The surface that the binder covered on its target, a HIT domain-containing protein, consisted of largely hydrophobic strand residues bordered by loops rich in polar and charged side chains. The binder was a helical miniprotein of 79 residues. All structures and binding outcomes described here were computed predictions, not measurements.

The target sequence was: MIKNGENQYFVKELETGYVVLGDHQYFKGYTIFLCKQHKSELFELENSFKLKFLEEMSLVGEAVYKAFDAEKINYELLGNGDSHLHWRLFPMIAGDIENYGNKGKGPVWCYPMELMYSDSNRPSTTELNALKEKLKTEINKF

The starting design was: GPTRENLEEFKSSLAVLQFAAIAQARLDEGEEIDFLEIVEYLLNSPFGSSFREIFAGYSKEEIAEFLEENVSEVLAYLQ

Structure prediction before any mutation:
Amino acid sequence: MIKNGENQYFVKELETGYVVLGDHQYFKGYTIFLCKQHKSELFELENSFKLKFLEEMSLVGEAVYKAFDAEKINYELLGNGDSHLHWRLFPMIAGDIENYGNKGKGPVWCYPMELMYSDSNRPSTTELNALKEKLKTEINKF
Amino acid sequence: GPTRENLEEFKSSLAVLQFAAIAQARLDEGEEIDFLEIVEYLLNSPFGSSFREIFAGYSKEEIAEFLEENVSEVLAYLQ
């Protein structure tokens, strides 16, 4: 049943972007930082906005790291299909991709996309609310 | 054309946030929202997007007109 009113993936608005949770949570805490400017390349951003965007991305990465007890963050800025600037932040934990390339050491793209985006990895509302609260707590420390 | 059920499913998806981010960026630049442009962008997004499933069976023009008619609800989640 679709809920009215509130988007379940939205976490917080920052100066240069929107912090949202991914809709597939195999890597628990997978977060997206959506740029507030509709540009496809970092070098298209004015310098002051670009520097703040990179700073905020790094701060969100730290919040994700702490909120979800990550051993490593994988940072992706990939735009072949989704050209609007966005960072994907993957909290990596030992064992997450154990049976895939590099003996489970990553990077995140060694895990098959069809598995990562399977319907079984779509979180429930309860799971999403818990993830959002953990991430908000760390983001609010900035 | 698309229905209220399509709209409610879209509003609860990650795709509406992608839509709203682009749309708000255009408004922030003092420009009008190009609904067809954004719909084409979302239809061509390769991963994790439910946009194609939500609006299955409708043309990009039908979807764009529908979202334009409902823009106030679509943008509510970002401000």

In this first baseline, binder residues 11 to 13 made backbone hydrogen bonds to target N7 and Q8. The binder's second helix ran from target Y9 and V20 past L34 to H38, while its third helix and the following loop covered target G81 to H84 and reached Y117.

The first candidate combined A21I and F47Y. Binder A21, in the second helix, lay against target Y18 and L34, and loop residue F47 against target M113 and Y117. The pair came out behind in the prediction and was dropped. Both residues kept their partners and the tyrosine added target R88, so the contacts offered no clear explanation.

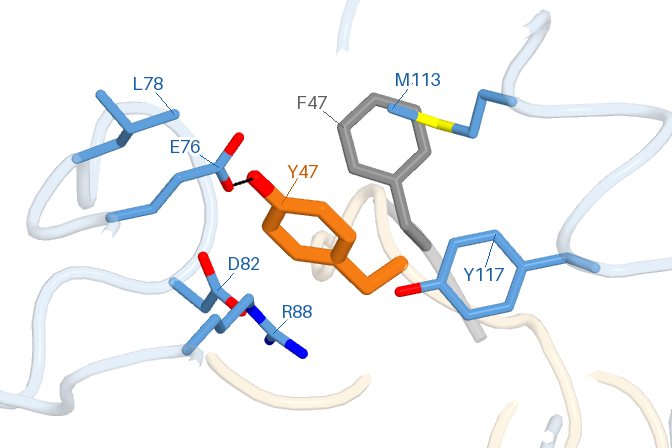
F47Y beside target R88, M113 and Y117, with the old side chain gray, the new one orange and target residues blue. The close-ups each come from a single predicted structure, whose polar contacts are dashed; the text counts only contacts that most of the models share.

A21W alone replaced the same alanine facing target Y18 and L34. Predicted affinity fell sharply, and the binder could not be placed reliably. A site that suited a methyl group probably had no room for an indole ring.

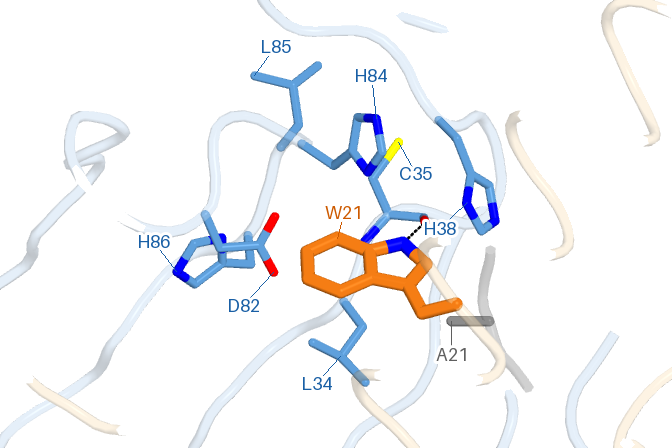
A21W near target L34, H38 and H84.

Y41E changed a third-helix tyrosine that rested on target D82, S83 and H84 and hydrogen-bonded to the H84 backbone. The change was expected to help and entered the baseline. Glutamate preserved the backbone bond and added a hydrogen bond to target S83, suggesting that a slimmer polar side chain suited this loop better than a ring.

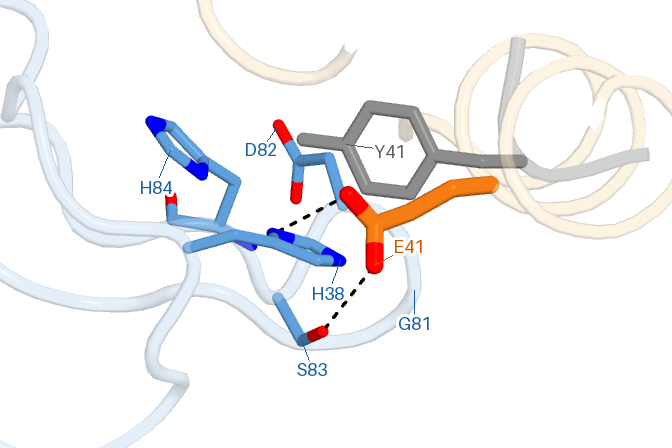
Y41E beside target D82, S83 and H84.

L17W and F47Q altered a second-helix leucine set among target I2, N7, Y9, F10 and V20, and the phenylalanine on target M113 and Y117. This candidate came out far behind in the prediction, with no dependable binding mode. Tryptophan may have overfilled the leucine's site, although its effect could not be separated from the glutamine's.

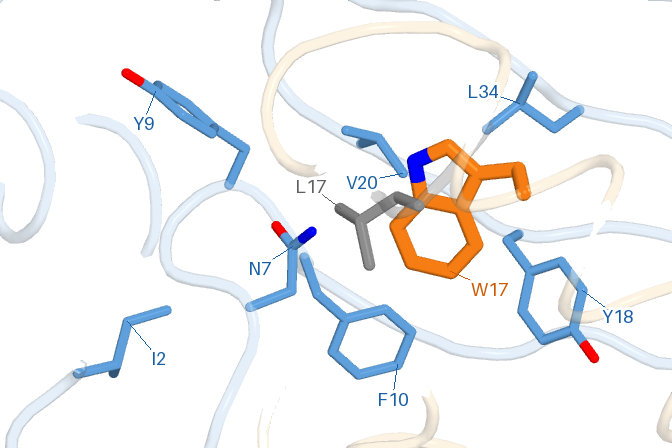
L17W among target Y9, F10 and V20.

F47I was paired with Y77E, replacing that same phenylalanine and a fifth-helix tyrosine that touched target N7. Predicted affinity increased, and both changes were carried forward. I47 lay against different target residues, I32 and R88, while E77 only grazed the target. The new seat for residue 47 was a plausible cause, but neither change was tested alone.

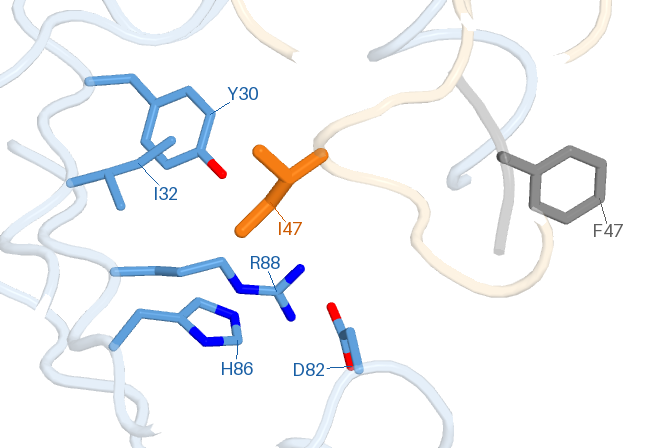
F47I near target I32 and R88, with the old binder laid onto the new pose.

A25K and R26K changed neighbors in the second helix, both touching target H38 and the alanine also Q37. Together they were expected to hurt severely. No reliable complex emerged, perhaps because lysine crowded the alanine's place or failed to reproduce the flat arginine head group.

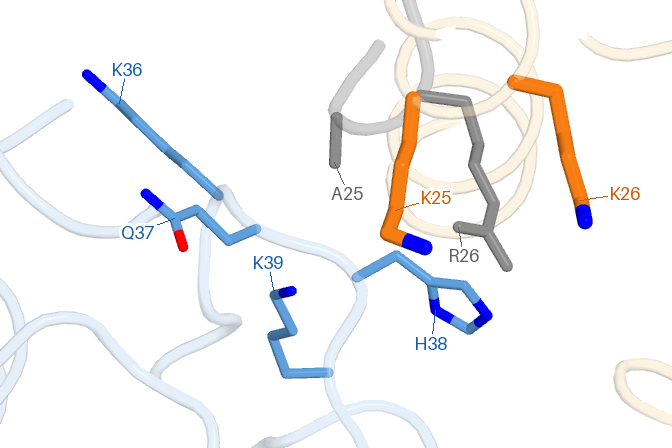
A25K and R26K beside target Q37 and H38.

In the next candidate, L14G removed a second-helix side chain lying on target Y9, V20, G22 and D23, and S45F replaced a loop serine hydrogen-bonded to target D82. Predicted affinity decreased, so the baseline stood. G14 scarcely reached the target, F45 met target M113 instead, and binder I47 left target I32 and R88. Lost hydrophobic packing and the missing hydroxyl could each have contributed.

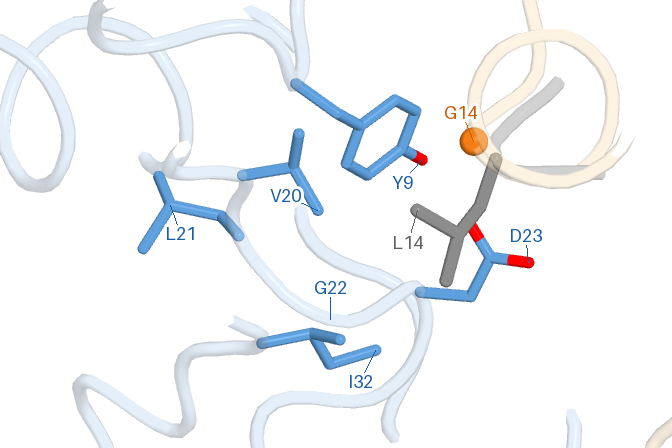
L14G beside target Y9, V20 and D23.

A21E and E77L changed the alanine on target Y18 and L34 and the glutamate that skimmed target G5 to N7. The prediction put this pair far behind. E21 contacted target K36 instead, L77 remained peripheral, and binder L17 lost target Y9 and F10. A charged group at a hydrophobic site probably displaced the helix.

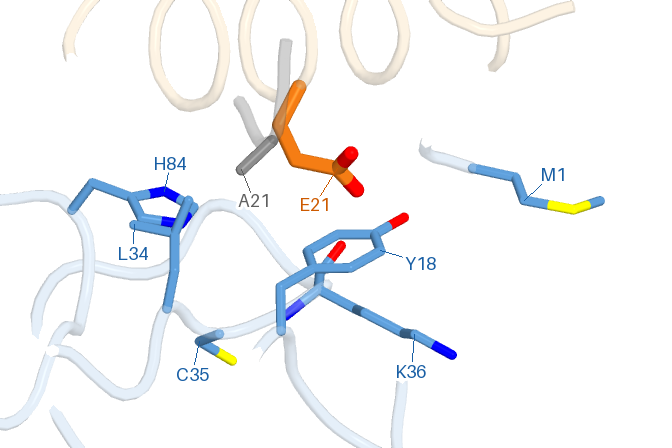
A21E near target Y18, L34 and K36.

S12D and I47D introduced aspartates in the first helix, where serine made a backbone hydrogen bond to target Q8, and in the loop, where isoleucine touched target I32 and R88. The candidate came out ahead in the prediction and became the baseline. D12 kept the backbone bond. D47 formed a salt bridge with target R88 and hydrogen bonds with target Y30 and Y117, which likely outweighed repulsion from nearby target D23, though S12D may have shared in the gain.

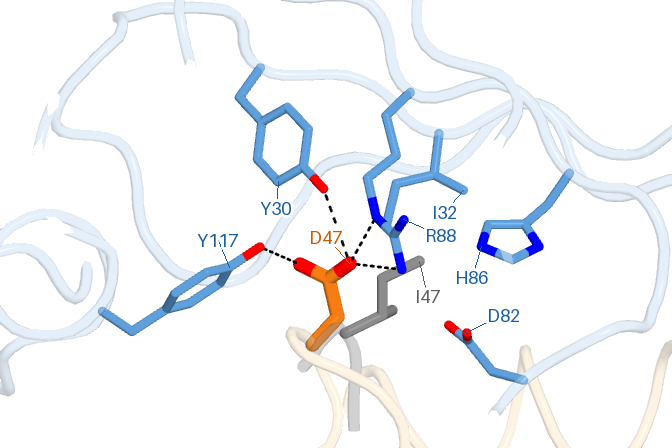
I47D among target Y30, R88 and Y117.

E41S and N44Y both lay in the third helix, where the glutamate bonded to target S83 and H84 and the asparagine touched target G81. Predicted affinity was essentially unchanged, and neither was kept. S41 touched only target D82, while Y44 stayed on G81. Either the glutamate's bonds were dispensable or the tyrosine compensated.

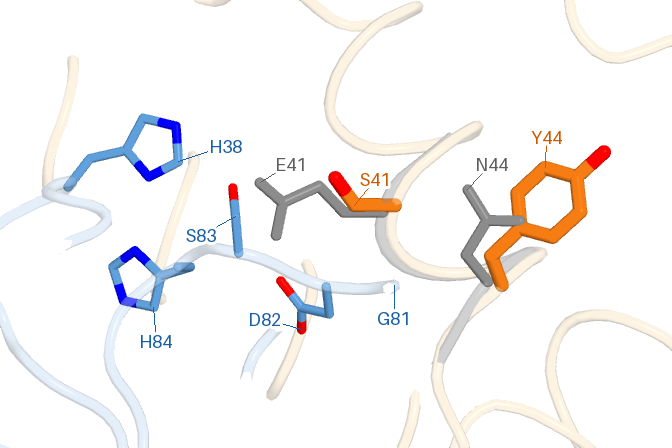
E41S and N44Y along target G81 to H84.

L17F and E41K replaced the leucine on target N7, Y9, F10 and V20 and that same glutamate. A large decrease in predicted affinity followed. F17 lacked the contact with target Y9, and K41 kept a hydrogen bond to target S83 but lost the backbone bonds. The ring may have fitted poorly, and lysine's ammonium group could not accept hydrogen bonds as a carboxylate did.

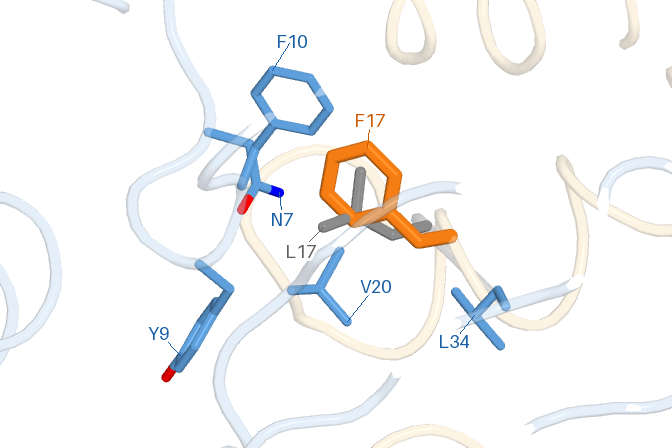
L17F among target N7, Y9, F10 and V20.

Q24V changed a second-helix glutamine that only brushed target Y18. It came out level in the prediction and was not adopted. Valine made equally marginal contact, consistent with a position at the edge of the interface.

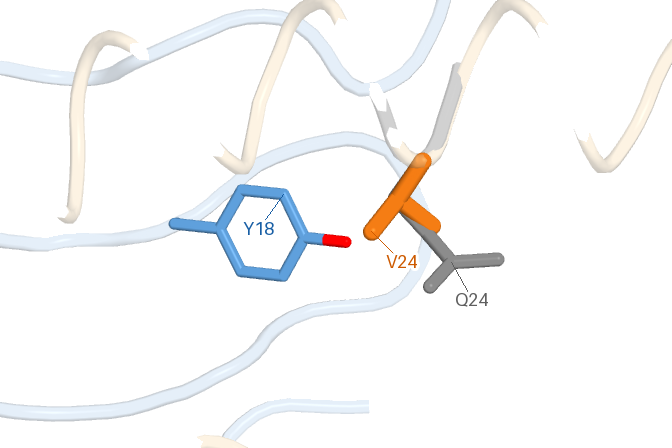
Q24V near target Y18.

D12L and E77Q removed the charges from the aspartate backbone-bonded to target Q8 and the glutamate just reaching target N7. The pair was expected to hurt greatly, and the binder's placement became uncertain. The earlier contacts did not explain this, since leucine could in principle make the same backbone bond.

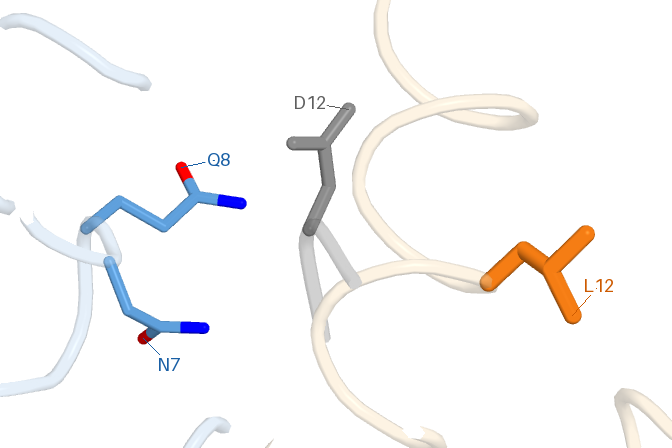
D12L near target N7 and Q8, with the variant laid onto the earlier design's pose.

P46K and L78F altered a loop proline on target Y117 and a fifth-helix leucine on target Y18. The prediction showed no appreciable difference, leaving the baseline in place. K46 formed a salt bridge with target E76 but approached the positive target R88, and F78 held no consistent contact. Gains and losses may have cancelled.

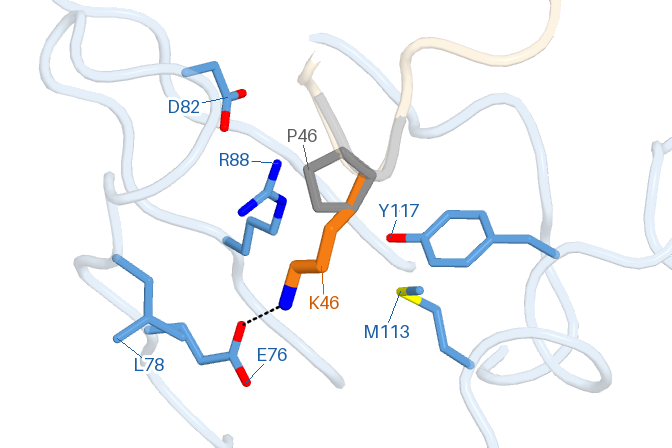
P46K near target E76, R88 and Y117.

L17I and S45W changed the leucine on target N7, Y9, F10 and V20 and the serine bonded to target D82. Predicted affinity dropped steeply. I17 retained those partners, whereas W45 pressed against target L34, D82 and H86, and binder A21 lost its contact with L34. The tryptophan may have wedged the surfaces apart, although a beta-branched residue could also have strained the helix.

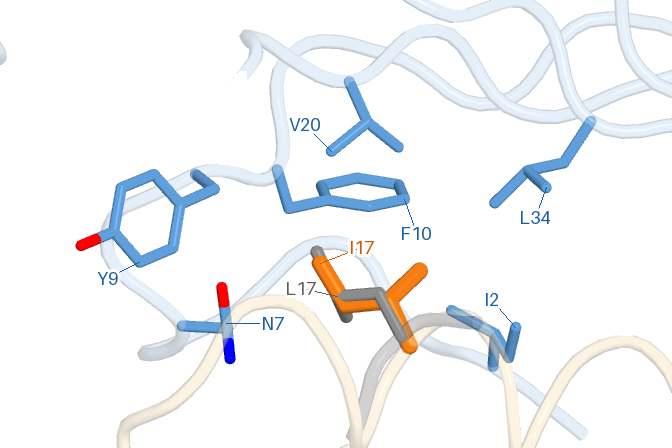
L17I among target Y9, F10 and V20.

D12L was also combined with I22V, changing the aspartate at target Q8 and a second-helix isoleucine on target H38 and H84. This candidate fell far behind in the prediction and yielded no trustworthy arrangement. The recurrence cast suspicion on leucine at position 12, without excluding a cost from shortening residue 22.

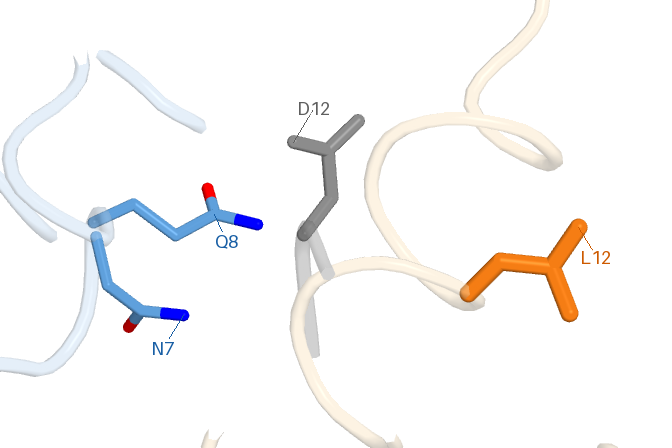
D12L beside target N7 and Q8, with this variant superimposed on the earlier design's pose.

The best design overall carried S12D, Y41E, F47D (by way of isoleucine) and Y77E, and came out far ahead of the start in the prediction, with a confidently modelled interface.

Its sequence was: GPTRENLEEFKDSLAVLQFAAIAQARLDEGEEIDFLEIVEELLNSPDGSSFREIFAGYSKEEIAEFLEENVSEVLAELQ

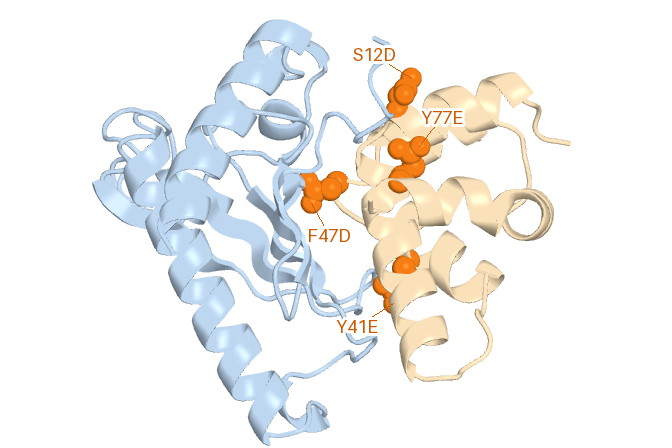
The whole final complex, with the target pale blue, the binder pale orange and side chains differing from the start as orange spheres.

Taken together, the predictions favored a closely fitted aliphatic face on the binder's second helix: leucines at 14 and 17 over target Y9 and V20, alanine at 21 against target Y18 and L34, and I22, A25 and R26 around target H38. Around this core they favored polar side chains, namely aspartate at 47 for target R88, Y30 and Y117, glutamate at 41 for target S83 and H84 (serine was tolerated alongside N44Y), serine at 45 for target D82, and aspartate or serine at 12, within the stretch that made backbone bonds to target N7 and Q8.

The predictions disfavored anything larger than alanine tried at binder position 21, replacement of either core leucine, aromatic bulk at 45, leucine at 12, and lysine at 25, 26 or 41. Among these penalties only that of A21W was isolated, so the others remained inferences from paired changes.